# Reading a nanobody interface on UPF0251 protein Mfer_0793

The target is UPF0251 protein Mfer_0793, possibly a single domain of it, and the binder is a nanobody. Residues are numbered sequentially along each chain.

Target sequence: MPRPRRFRRVIEKPRVKSFGPCPPWATEEVVKMEIEELEAIRLKDYLGMKQEEAAKVMNVSQPTFHRILTSARSKIAEAIIEGKMIVVSGGKYIIEEKKYVCKKCKSEWPEEIKICPVCGCKGILHRGGGRFGRK

Starting nanobody: QVQLQESGGGLVQPGGSLRLSCAASGSIIPRDPVGWYRQAPGKQREPVAISRYGEPPEYAEPVKGRFTISRDNAQNKVYLQMNSLKPEDTAVYYCWLRNLAYRRDSWGQGTQVTVSS

Here is the predicted structure of the unmutated complex.
Amino acid sequence: MPRPRRFRRVIEKPRVKSFGPCPPWATEEVVKMEIEELEAIRLKDYLGMKQEEAAKVMNVSQPTFHRILTSARSKIAEAIIEGKMIVVSGGKYIIEEKKYVCKKCKSEWPEEIKICPVCGCKGILHRGGGRFGRK
Amino acid sequence: QVQLQESGGGLVQPGGSLRLSCAASGSIIPRDPVGWYRQAPGKQREPVAISRYGEPPEYAEPVKGRFTISRDNAQNKVYLQMNSLKPEDTAVYYCWLRNLAYRRDSWGQGTQVTVSS
Repeated sequence: MPRPRRFRRVIEKPRVKSFGPCPPWATEEVVKMEIEELEAIRLKDYLGMKQEEAAKVMNVSQPTFHRILTSARSKIAEAIIEGKMIVVSGGKYIIEEKKYVCKKCKSEWPEEIKICPVCGCKGILHRGGGRFGRK
Repeated sequence: QVQLQESGGGLVQPGGSLRLSCAASGSIIPRDPVGWYRQAPGKQREPVAISRYGEPPEYAEPVKGRFTISRDNAQNKVYLQMNSLKPEDTAVYYCWLRNLAYRRDSWGQGTQVTVSS
């Protein structure tokens, strides 16, 4: 049996799936970005992380991270220069599950919290149990 | 991930000053929010000063004009300059950092500040 391949980890899903010229029907040309490609942009270019540290967040080797990032940057440049729509979809990745939600500000957390770190609210909801689905 | 360690607490007379320091075990990413919280005996932990990327620092009303937060990303440190201290400022002070890469918070162990005659 072949060894299972490690999945690339994505911490934050894209807030929107497409970016492009307005109106969006002004072009039929699309550059397809994978979700882990957008994640690499978020960690390195938006957050300013060192490449080694960003690779650890994504659970990939540094050379793999560099290749993903280089591809992502090229796709963004193509879309901007040639006036194409970017559509974010696909890829092979794992998303860290967010099990807890602040009732007030709706921030989401993978680990149990008693007090929301963003707004100080004590109203923390647990997904898949208790208040959400219980009588 | 990032470990935080506070220092600079102690006993001080009313009207005095203290400078708290928080050392981070790793790089502080410029976009990561950092701050100071405090917890007085029998009370809930409350925010004191928060530094957010691209915004002026935010302070709790009781400390405005008296406390100043600063950060030194090159040295991986966060500071709280506390002037004109009052007995009401007596609390354990905690360094806080929001790691945006993992969407997780880090807290220090706390340092005691006591303001009394």

Everything here, from the structures to the verdicts on binding, is computed, and no experiment stands behind it.

## CDR1 and CDR3 against the target's first helices

Step 1 makes two changes to the starting design, R31A in CDR1 and A101E in CDR3. With both applied, binding to the target is presumably reduced, so the starting design remains the incumbent. The binder's R31 side chain hydrogen-bonds to the target's Y46, both backbone and side chain, and lies against Y46 and L47. A101 offers a backbone hydrogen bond to R42 and rests on M49. The model settles on no clear placement for either new residue. Alanine cannot make R31's side-chain hydrogen bonds, which probably matters, but the two changes aren't separated here.

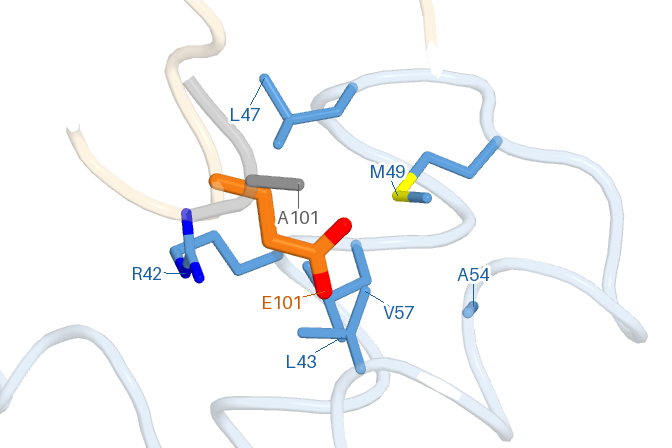
The change A101E laid onto the earlier design's pose, with the old side chain in gray, the new one in orange and target residues including R42, L47 and M49 in blue. Here and below, any dashes link polar atoms that lie close in one sampled model; the text goes by what most predictions agree on, which may be fewer bonds.

Step 2 pairs I29T in CDR1 with Y102W in CDR3. The double mutant's predicted affinity for the target is higher than the incumbent's, and it becomes the new incumbent. T29 keeps I29's contact with the target's L47 but gives up M49. Y102 touches only V57, while W102 reaches R9, I11 and V57 and adds a backbone hydrogen bond to K98. Elsewhere, the binder's S27 gains a hydrogen bond to E53, and R104 loses its salt bridge with E111. Tryptophan's larger aromatic surface is a likely contributor, though the pair is only tested together.

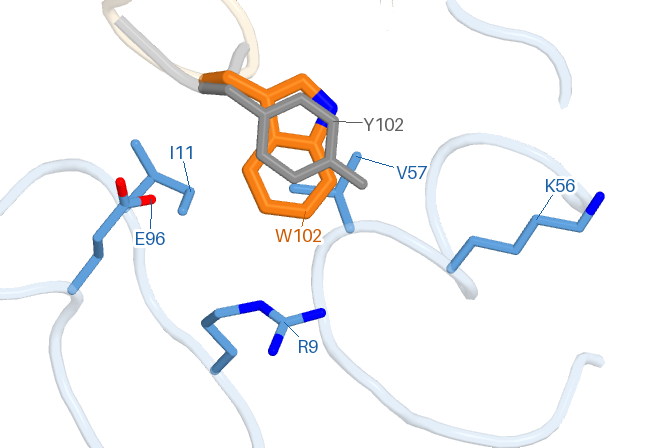
The change Y102W beside the target's R9, I11 and V57.

Step 3 is a single change, R31P. Per the model, binding moves sharply downward relative to the incumbent, which stays. The arginine's hydrogen bonds to Y46 and its packing on Y46 and L47 are what is at stake, and P31 has no reliable modelled position. The likely reason is simple: proline's side chain has no polar group to replace those hydrogen bonds.

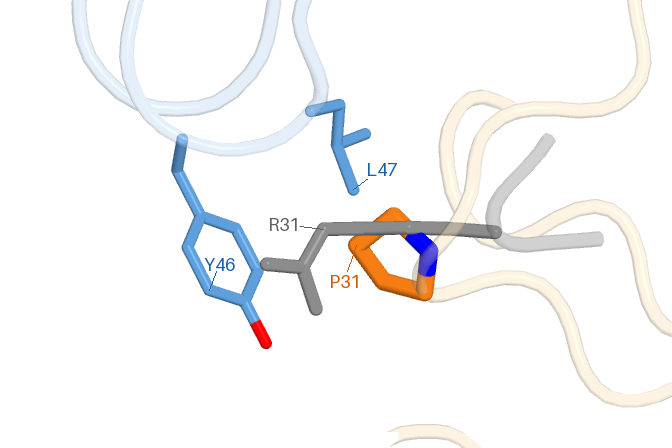
The change R31P beside the target's Y46 and L47.

## CDR3 positions 100 and 105

Step 4 changes L100I and D105R together. The predicted call is a large loss of binding, and the incumbent holds. In the incumbent, L100 packs on the target's L47 and its backbone hydrogen-bonds to R42, while D105 sits against W109. Neither replacement is placed with confidence. L100I keeps a greasy side chain of the same size, whereas D105R reverses a charge, so the second looks like the harsher swap. That is a guess, since the two arrive together.

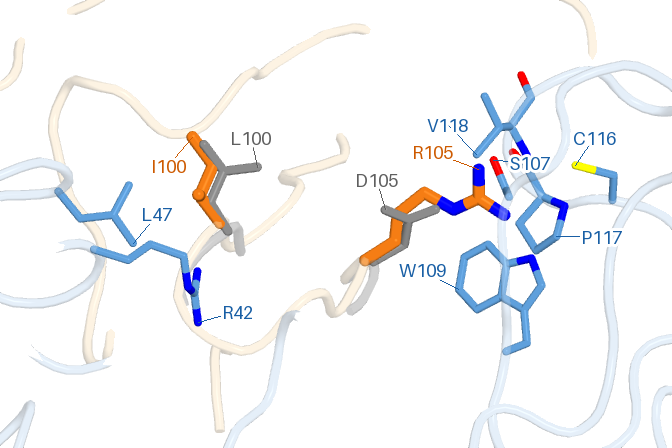
The changes L100I and D105R laid onto the earlier design's pose, near the target's R42, L47 and W109.

Step 5 returns to the same positions with L100D and D105F. This mutant should bind the target far less avidly than the incumbent, by prediction, and is not carried forward. The contacts at risk are again L100's with L47 and R42, and D105's with W109. Once more the model finds no dependable position for either new side chain. Aspartate puts a charge where leucine met a nonpolar residue, a plausible source of trouble, but D105F may share the blame.

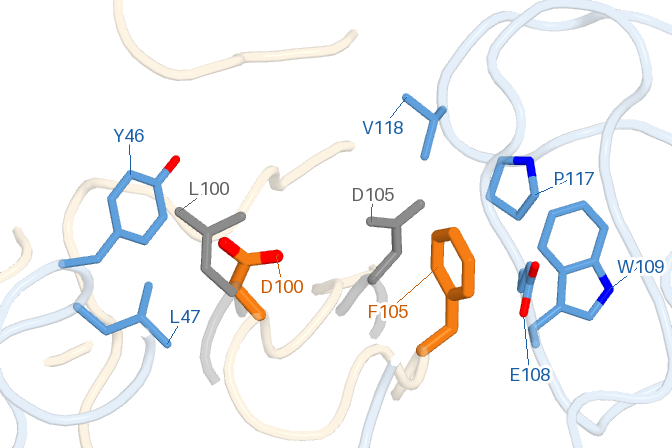
The changes L100D and D105F, near the target's L47, W109 and P117.

## CDR3 positions 98 and 103, with CDR1 alongside

Step 6 combines R98Y and R103G. What is modelled here appears to enhance binding to the target, and the double mutant becomes the incumbent. R98 makes only marginal contact with S107 and V118, whereas Y98 packs on I113 and P117. R103 rests on I11 and hydrogen-bonds to K98 through its backbone, but it also sits near the target's R15, a like charge. G103 keeps only slight contact with I11, W109 and P110. Nearby, the binder's R52 gains a backbone hydrogen bond from its side chain to V118 and packs on C119, and W96 meets P117. An aromatic ring on nonpolar residues and the removal of a charge clash could both help, and this step cannot divide the credit.

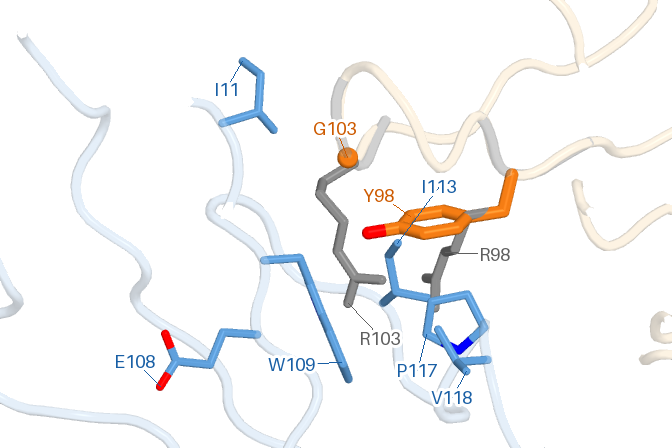
The changes R98Y and R103G, with the old binder laid onto the new pose, near the target's I11, I113 and P117.

Step 7 makes R31P again, now with P33S. With these applied, binding is presumably much reduced, and the incumbent stays. R31 still holds Y46 and L47 in the incumbent, while P33 only grazes P117 and V118. Neither new residue gets a trustworthy placement. The loss of arginine's hydrogen bonds is the likelier cause, as R31P alone is also predicted to be very damaging; what P33S adds is unclear.

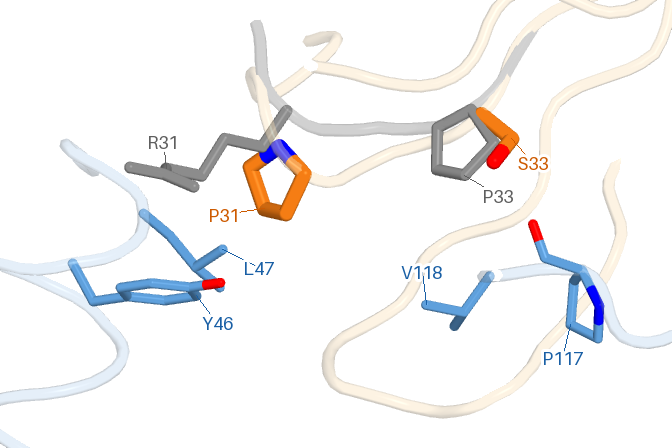
The changes R31P and P33S laid onto the earlier design's pose, near the target's Y46, L47, P117 and V118.

Step 8 is G103Y alone. Its predicted affinity is far lower than the incumbent's, so it is dropped. Yet Y103 has more contacts than G103: it packs on I11, E12, K98 and W109 and hydrogen-bonds to E12. In CDR1, T29 gains M49 and P30 gains G48, while the binder's P47 loses I115. These contacts don't explain the result.

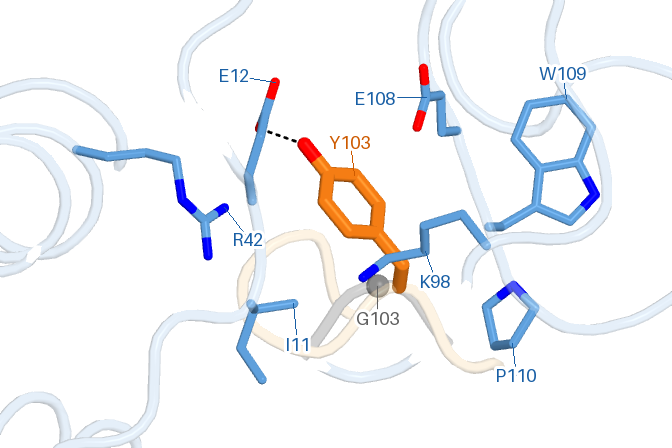
The change G103Y beside the target's I11, E12, K98 and W109.

Step 9 joins R31V to L100Y. Per the model, binding falls a long way below the incumbent, which remains in place. R31's hydrogen bonds to Y46 are exposed to the first change, and L100's packing on L47 and backbone bond to R42 to the second. The pose of both new residues is uncertain. Valine is nonpolar and cannot replace arginine's hydrogen bonds, which probably contributes, but L100Y is not tested apart from it.

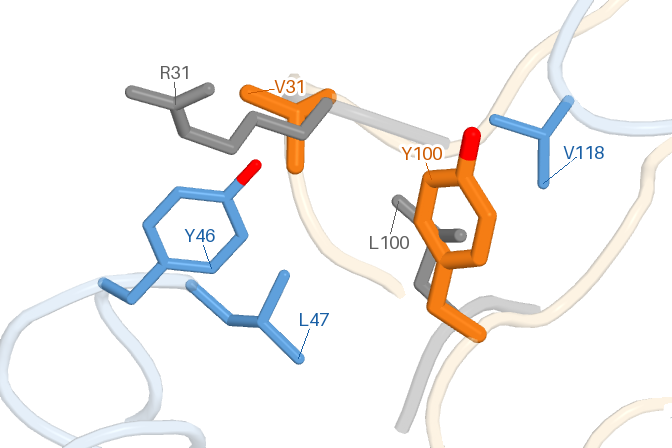
The changes R31V and L100Y laid onto the earlier design's pose, near the target's Y46 and L47.

Step 10 is Y98E. The predicted call is a severe loss of binding, and the incumbent is kept. Y98 packs on the target's I113 and P117, while E98 has no well-defined place in the model. Swapping an aromatic ring for a charged side chain beside two nonpolar residues is the probable reason.

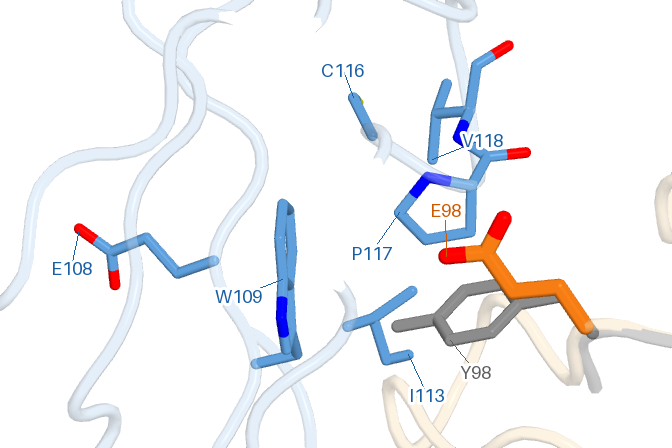
The change Y98E laid onto the earlier design's pose, near the target's I113, P117 and V118.

## The start of CDR1

Step 11 is G26W. This mutant should, by prediction, bind the target more avidly than the incumbent, and it takes over that role. G26 has no steady contact with the target, whereas W26 packs on M49, E53, K56 and V57. The binder's S27 also gains a backbone hydrogen bond to E53 and Y98 gains V118, while P47 loses I115. The large aromatic side chain probably helps by covering target surface that glycine leaves open.

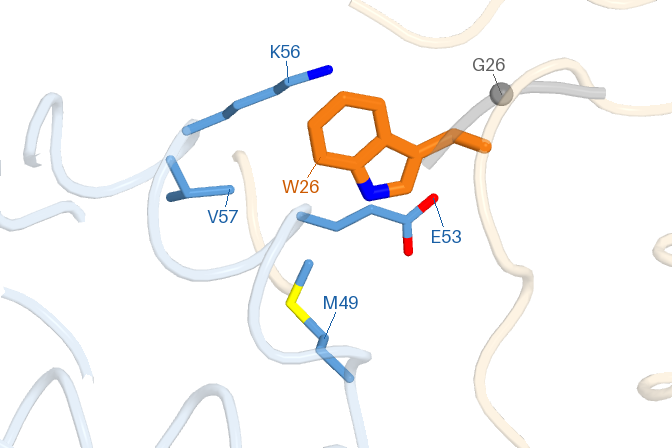
The change G26W beside the target's M49, E53, K56 and V57.

## The CDR3 tip and the middle of CDR1

Step 12 pairs W102Y with G103Y. Together they appear, in the model, to impair binding to the target, and the incumbent stands. Y102 keeps I11 and V57 but loses W102's contact with R9. Y103 packs on I11, E12, K98 and W109 and hydrogen-bonds to E12. The smaller ring at 102 gives up some contact, but the added contacts at 103 leave the overall loss unexplained.

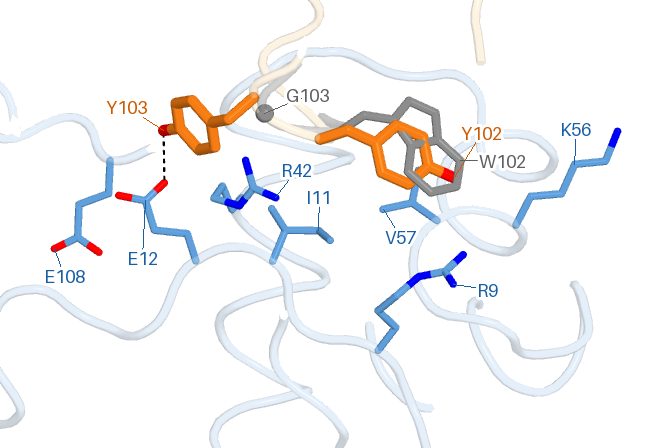
The changes W102Y and G103Y, near the target's R9, I11, E12 and V57.

Step 13 is P33V. With it applied, binding is presumably reduced, and the incumbent is retained. P33 packs on the target's P117, while V33 packs on V118 instead. Both side chains are nonpolar, and trading one nonpolar neighbor for another doesn't account for the drop.

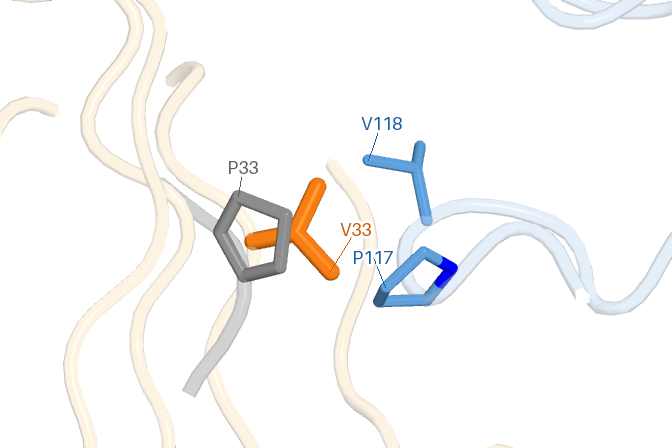
The change P33V beside the target's P117 and V118.

Step 14 tries G103Y by itself in the incumbent that carries W26. The predicted affinity is lower, and the change is not kept. Y103 again packs on I11, E12, K98 and W109 and hydrogen-bonds to E12, but Y98 loses its contact with V118. That lost contact may be part of the cost, though it seems small beside what is gained.

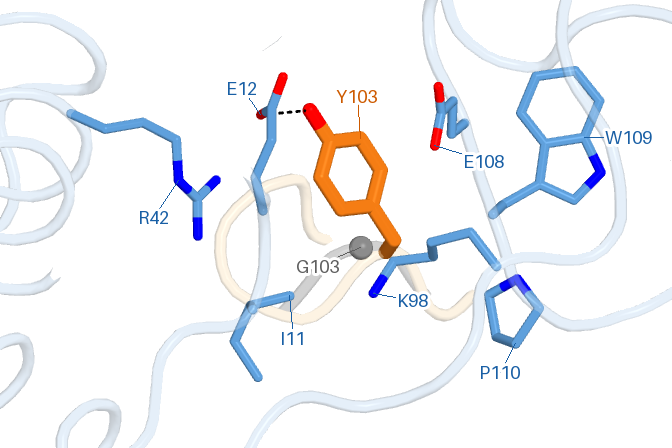
The change G103Y beside the target's I11, E12, K98 and W109.

Step 15 combines L100M and W102Y. Per the model, binding moves neither up nor down, and the incumbent stays. M100 keeps both the packing on L47 and the backbone hydrogen bond to R42. Y102 holds on to V57 but loses R9 and I11. Methionine, like leucine, is nonpolar and flexible enough to suit L47, which fits the even result.

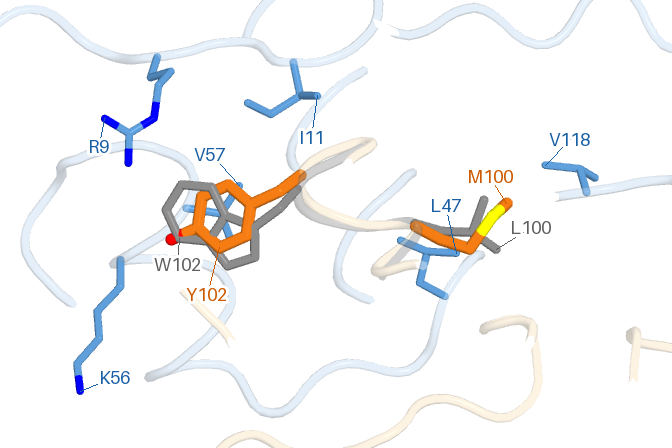
The changes L100M and W102Y, near the target's R9, I11, L47 and V57.

Step 16 makes P57I in CDR2 along with G103Y. The predicted call is reduced binding, so the incumbent remains. Position 57 has no steady target contact before or after. Y103 hydrogen-bonds to E12 and packs on E12, K98 and W109; R52 gains G120, and Y98 loses V118. The contacts again offer no clear explanation.

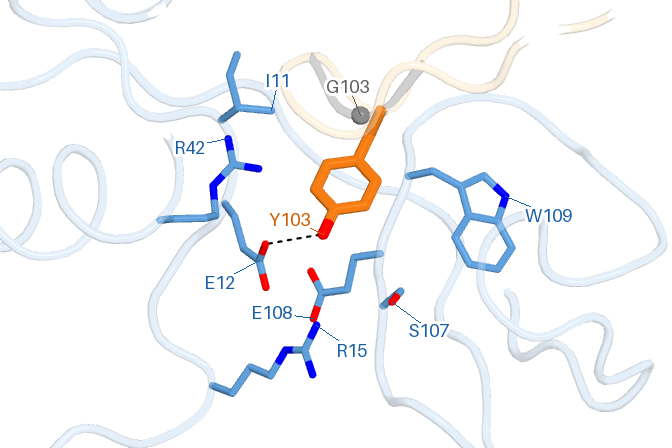
The change G103Y, made alongside P57I, near the target's I11, E12 and W109.

Step 17 changes T29S and P33I. This mutant should, by prediction, bind less avidly than the incumbent, which is kept. S29 still packs on L47 and adds a side-chain hydrogen bond to its backbone, while I33 shifts from P117 to V118. Y37 and Y98 gain hydrogen bonds to the backbones of P117 and E108, and W96 gains V118. Against that, W26 loses V57, R52 loses C119 and Y98 loses P117. The lost packing may outweigh the new hydrogen bonds, but the two changes can't be told apart.

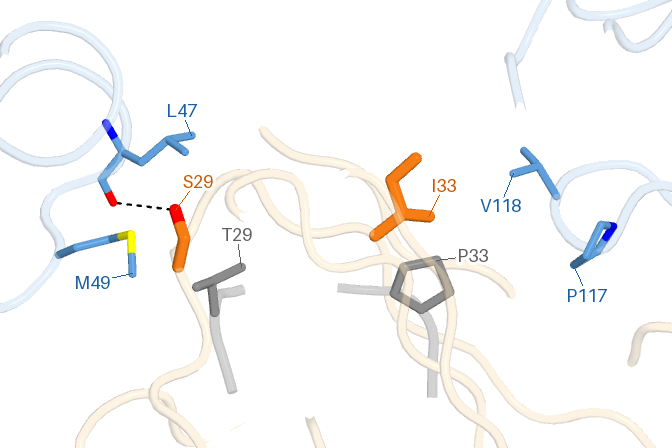
The changes T29S and P33I, near the target's L47, M49, P117 and V118.

## The best design

The best design is the incumbent from step 11, carrying G26W, I29T, R98Y, Y102W and R103G. It is predicted to bind far better than the starting nanobody, with moderate confidence in its modelled interface.

Best design: QVQLQESGGGLVQPGGSLRLSCAASWSITPRDPVGWYRQAPGKQREPVAISRYGEPPEYAEPVKGRFTISRDNAQNKVYLQMNSLKPEDTAVYYCWLYNLAWGRDSWGQGTQVTVSS

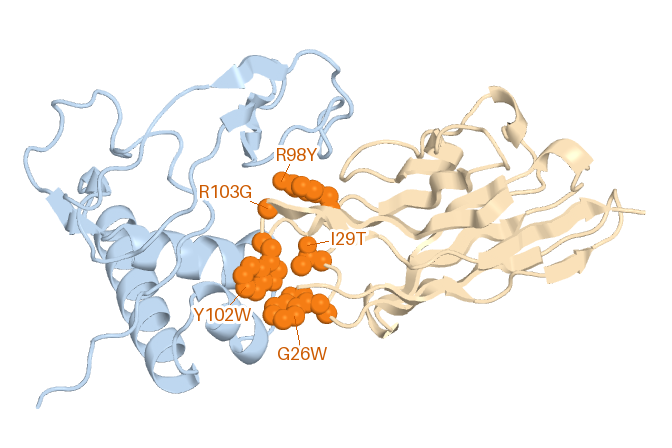
The whole complex, with the target in pale blue, the binder in pale orange and the side chains that differ from the start as orange spheres.

## What this target wants from a binder

The predictions favor an arginine at binder position 31, where its side chain hydrogen-bonds to the target's Y46. Proline alone is very costly there, and alanine and valine appear only in pairs that lose.

Position 100 seems to want a flexible, nonpolar side chain against L47. Methionine passes in a neutral pair, while isoleucine, aspartate and tyrosine all sit in losing pairs. Aspartate at 105 is best left alone, though both of its replacements came with changes at 100.

Large aromatics look useful where they can cover the target's surface. W26 has the clearest support, as a single change that reaches M49, E53, K56 and V57. Y98 suits the nonpolar patch around P117, and a negative charge there is strongly disfavored. At 102, tryptophan arrives in a winning pair, but tyrosine does as well in the neutral one, so an aromatic matters more surely than which one.

Position 103 favors glycine over tyrosine in every setting tried, even though tyrosine makes more contacts. Proline at 33 is also worth keeping: valine alone is worse, and serine and isoleucine appear only in losing pairs. Both positions carry the same warning, that a longer or equal list of contacts need not mean better predicted binding.